The target is a histidine phosphatase family protein from Chloroflexota.

Target sequence: MKNLLLMRHAKSSFKEGEMPDFERPLSKRGEKDAPRMGKLLKDKNLVPDLILSSTAVRASRTAELVAEKCGYKGEIVYIQSLYLGEPEAYLEALRDLKDEDDRLQTVLVIGHNPGLESLLQLLTDHLDCLPTSAIAYLKVPVRSWSALTPQIIAGLENLWRPRDLK

Starting minibinder: QSPSFLAKDIKKAVMIVEDEQDDNPNPHKLISRQTFINIIKRNFSPEELEKIDKDISFLLSLLGEDPFSPREVYDLYKELKQ

All structures and binding outcomes here come from computation, and none has been measured.

## Positions 15 and 23

What does M15→Y/D23→E do to the starting binder?

The variant underperforms in silico and is dropped. Binder M15 rests against target Y83, L84 and H112, and binder D23 forms salt bridges with target K11 and R29. With both enlarged, the binder cannot be placed reliably, and either swap could be responsible.

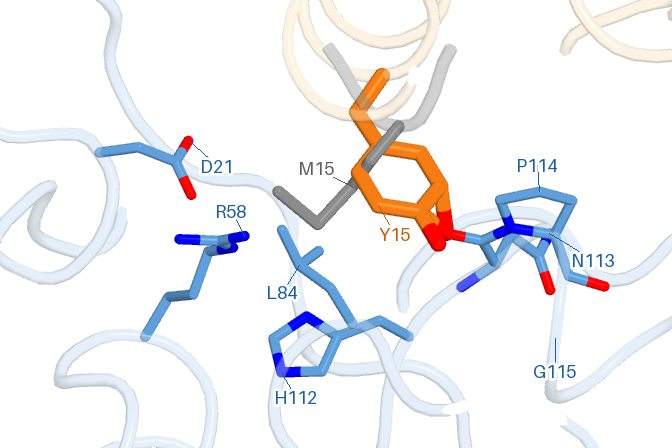
M15→Y, with the old side chain gray, the new one orange, and target residues including L84 and H112 blue. Each close-up shows one of several predicted models, with close polar atoms joined by dashes; some don't hold up in repeat predictions, and the text doesn't count them.

## Position 12

How does K12→A fare?

It is predicted to be deleterious, so the parent stays. The lysine lies against target D21 and L84, and alanine, probably too short to reach them, leaves the binding mode uncertain.

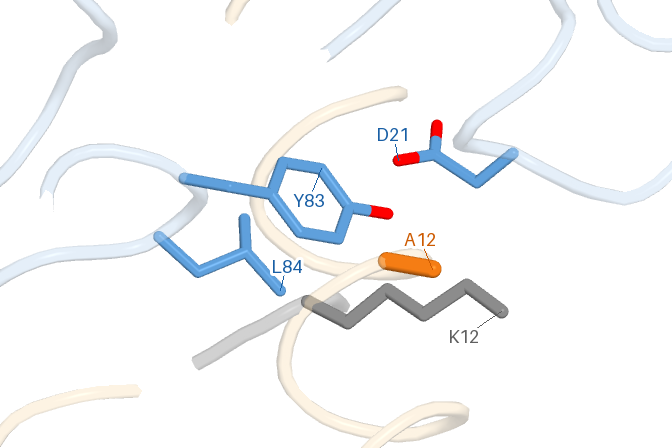
K12→A beside target D21, Y83 and L84.

## Position 28

Does H28→Q make a difference?

The swap is predicted to be neutral and is not kept. This binder loop histidine only grazes target C129, so little seems lost when glutamine finds no lasting partner.

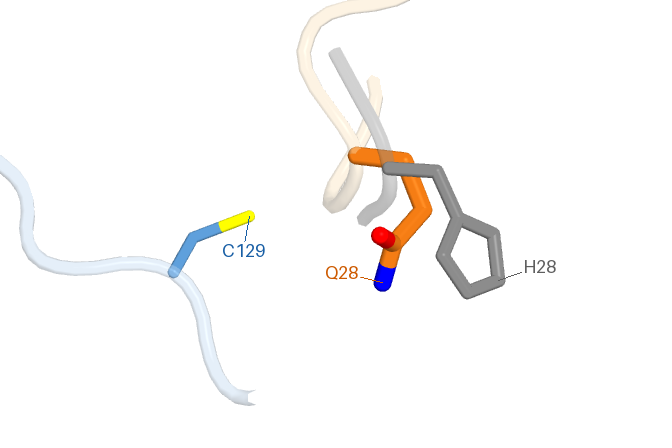
H28→Q near target C129.

## Positions 22 and 81

What about D22→E/K81→S?

It matches the parent in silico and is not adopted. In the binder's loop, glutamate preserves the hydrogen bonds to target T132 and trades a salt bridge with target R8 for one with target K11, apparently an even exchange. Neither residue at binder position 81 makes steady contact.

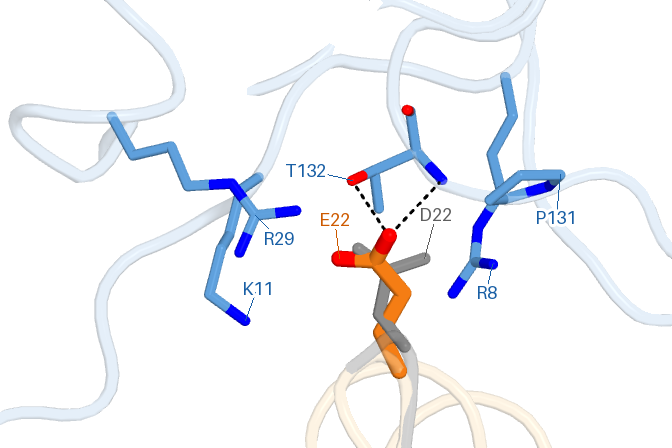
D22→E among target R8, K11, P131 and T132.

## Position 18

What follows from the charge reversal E18→K?

The prediction is deleterious, and E18 stays. Its backbone hydrogen-bonds to target R8, while its charge lies near target E117. Lysine might seem a better neighbor for that acid, yet no convincing complex emerges, perhaps because target R8 repels it.

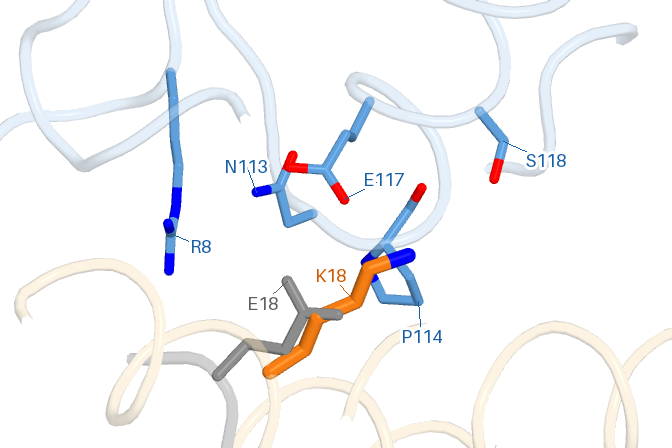
E18→K laid onto the parent's pose, near target R8 and E117.

## Position 19

How does D19→Q compare with the parent?

It underperforms in silico and is discarded. Binder D19, on helix 1, pairs with target R8 and R58. Neutral glutamine cannot form those salt bridges, which may explain why the binder's placement becomes doubtful.

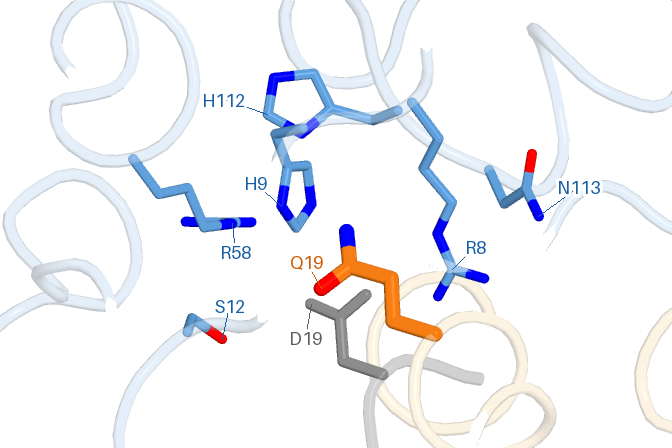
D19→Q laid onto the parent's pose, near target R8, H9 and R58.

## Position 75

What happens with D75→L, on helix 4?

This variant outperforms the parent in silico by a wide margin and replaces it. Neither side chain touches the target consistently. Elsewhere, binder D19 and N43 gain packing against target F14, and binder V14 loses it with target P114. These contacts do not explain so large a gain.

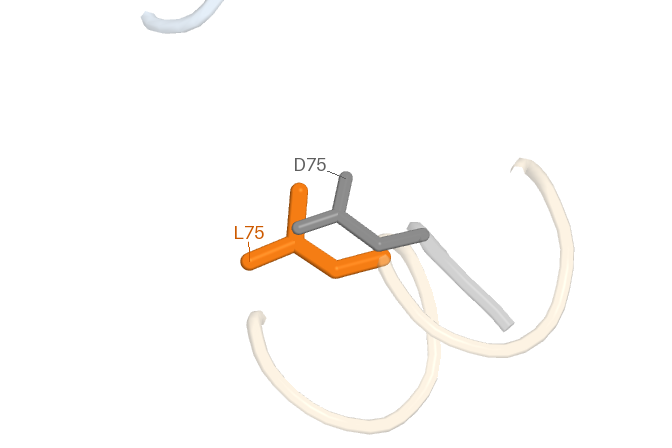
D75→L, with no target residue close enough to draw.

## Position 12 again

And K12→L?

Leucine is predicted to be beneficial and is carried forward. It sits against target D21 and L84, as lysine did. Taken with the alanine result, this suggests that the site rewards nonpolar bulk and does not need a positive charge.

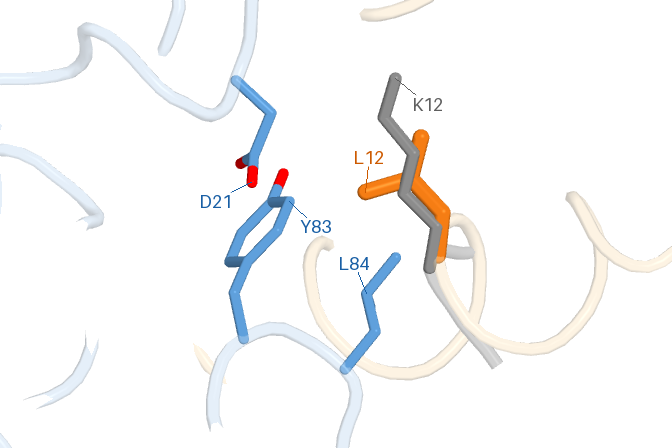
K12→L beside target D21, Y83 and L84.

## Positions 11, 42 and 71

What comes of K11→L/R42→E/R71→A?

The trio is predicted to be strongly deleterious and is dropped. Binder K11 bonds to target E86 and the L84 backbone, binder R42 brushes target K15, and binder R71 pairs with target E117. Without these positive side chains no dependable pose appears, though the blame cannot be divided among them.

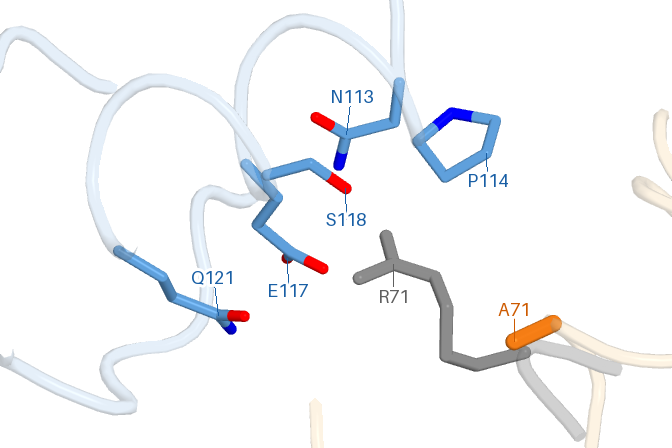
R71→A near target P114, E117 and Q121.

## Positions 18 and 74

How does the binder respond to E18→M/Y74→F?

It outperforms the parent in silico, and both swaps stay. Binder E18 only skims the target in the parent, whereas M18 packs against target N113 and P114 and makes a backbone hydrogen bond to target R8. Binder F74 gives up tyrosine's hydrogen bond to target E86 but still lies against E86 and P114. Better nonpolar packing is a plausible cause, although neither swap is tested alone.

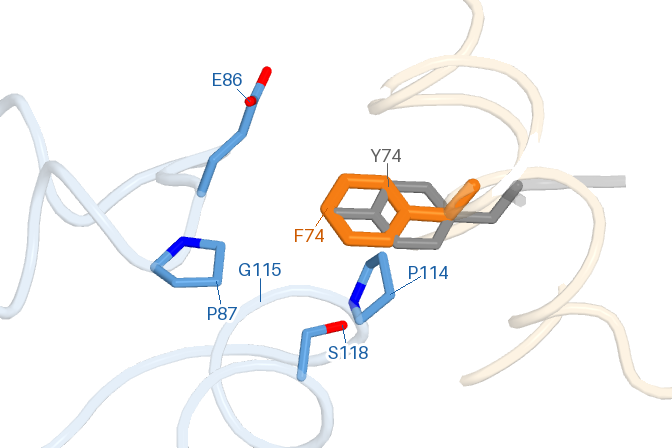
Y74→F beside target E86, P87, P114 and S118.

## Position 23

What does D23→E do by itself?

It underperforms in silico, so aspartate remains. The salt bridges to target K11 and R29 give way to simple packing against that lysine, and binder K81 loses a salt bridge with target E86. Since the charge is unchanged, the extra length seems to fit this loop less well.

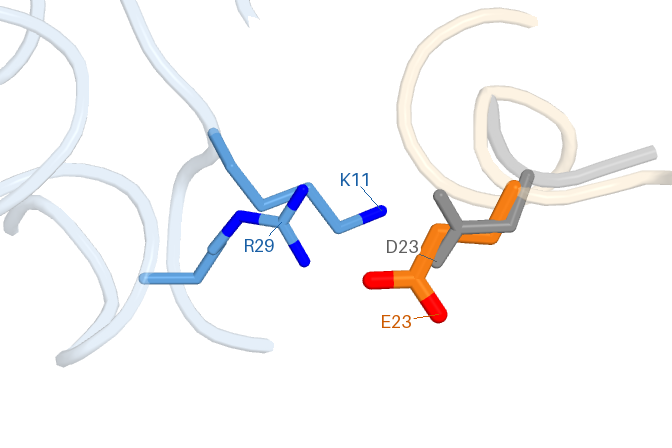
D23→E beside target K11 and R29.

## Positions 22 and 74

Where does D22→H/F74→L lead?

The variant underperforms badly in silico and is set aside. Binder D22 bonds to target R8 and T132, and binder F74 covers target E86 and P114. The new complex is poorly defined, which could reflect the missing acid, the missing ring or both.

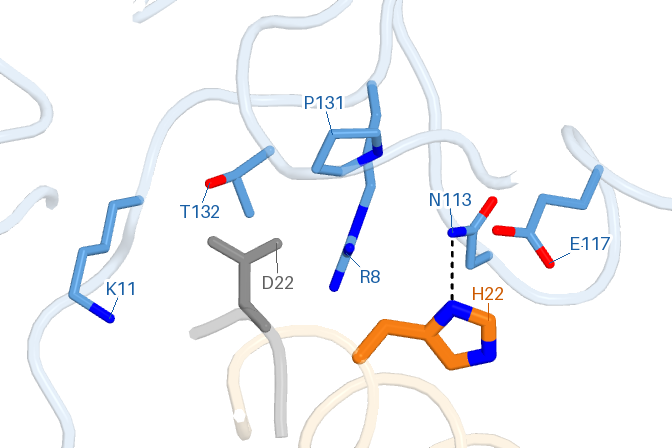
D22→H among target R8, K11 and T132.

## Position 27

Does P27→E matter?

It is predicted to be highly deleterious and is rejected. Proline scarcely meets target C129, and glutamate holds no stable contact. The binder nevertheless shifts, and its helix 1 residues K11, L12 and V14 lose contacts with target L84, D21 and P114, respectively. Proline's rigidity may hold the loop in a useful shape.

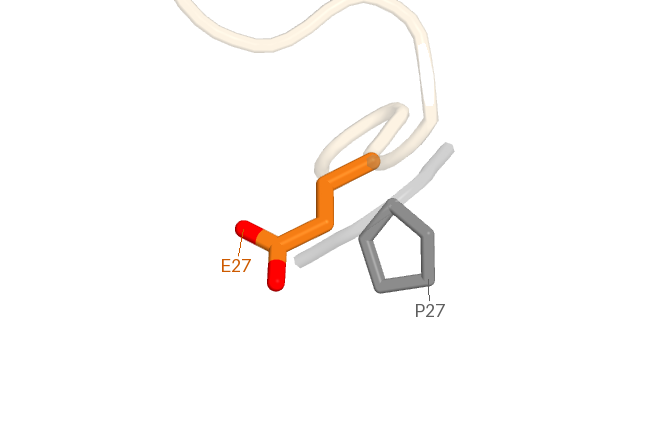
P27→E, with the old binder laid onto the new pose and no target residue near enough to draw.

## Position 71

What is the effect of R71→V?

Valine underperforms sharply in silico, leaving the parent in place. From helix 4, arginine forms a salt bridge with target E117 and a hydrogen bond with target Q121. Valine reaches neither, and the binder moves much as it does with P27→E. Length and charge probably both help anchor this helix.

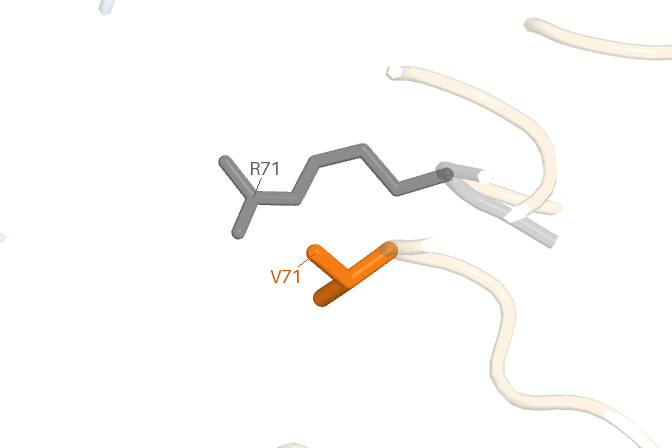
R71→V, with the old binder laid onto the new pose and no target residue within drawing range.

## Positions 11, 28 and 78

How does K11→T/H28→Q/K78→R turn out?

The combination is predicted to be beneficial and becomes the parent. Binder T11 exchanges lysine's bonds to target L84 and E86 for packing against L84 and P114. Binder R78 keeps the salt bridges to target E86 and E88 and now leans on P87, while binder Q28 stays marginal. Binder R71 also trades its hydrogen bond with target Q121 for the backbone of target L127 and D128. H28→Q was neutral earlier, which points toward the other swaps without separating them.

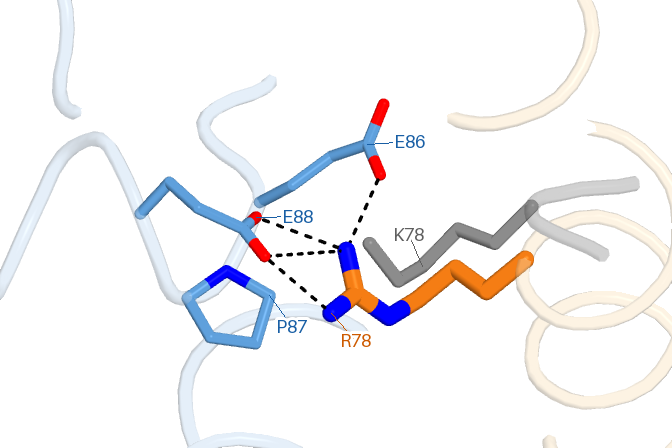
K78→R beside target E86, P87 and E88.

## Positions 14, 15 and 23

What does V14→T/M15→Q/D23→E bring?

A strongly deleterious effect is predicted, and none of the swaps is kept. Binder T14 still meets target P114, and binder E23 retains its salt bridges this time. Binder Q15 lies against target H112 and N113, losing methionine's packing with target Y83 and L84. A more polar helix face may be costly, but D23→E also underperformed alone, so the cause is unresolved.

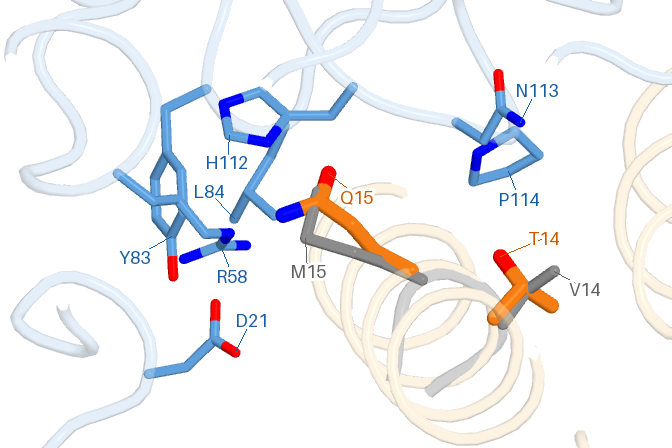
M15→Q and V14→T near target Y83, L84, H112 and P114.

## The resulting design

The best design carries K11→T/K12→L/E18→M/H28→Q/Y74→F/D75→L/K78→R and far outperforms the start in silico, with a confidently predicted interface.

Final sequence: QSPSFLAKDITLAVMIVMDEQDDNPNPQKLISRQTFINIIKRNFSPEELEKIDKDISFLLSLLGEDPFSPREVFLLYRELKQ

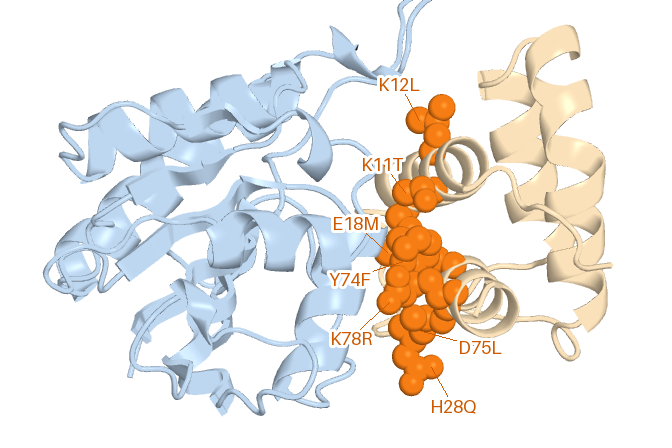
The final complex, with the target pale blue, the binder pale orange and changed side chains as orange spheres.

What does this target want from a binder?

On helix 1, the predictions favor a largely nonpolar face: binder T11, L12, V14, M15 and M18 cover the target patch around Y83, L84, H112 and P114. Next to it they favor acids, with binder D19, D22 and D23 engaging the target's basic cluster of R8, K11, R24, R29 and R58. Glutamate appears tolerable at binder position 22, while aspartate is preferred at 23.

On helix 4, they favor long positive side chains, with binder R71 facing target E117 and binder R78 facing target E86 and E88. The binder's aromatic F74 packs between them, and leucine at 75 is strongly favored for reasons the contacts leave open.

The predictions argue against shrinking binder positions 12 or 71, placing lysine at 18, neutralizing 19 or exchanging the proline at 27 for glutamate. Less certainly, they also discourage polar residues at 14 and 15.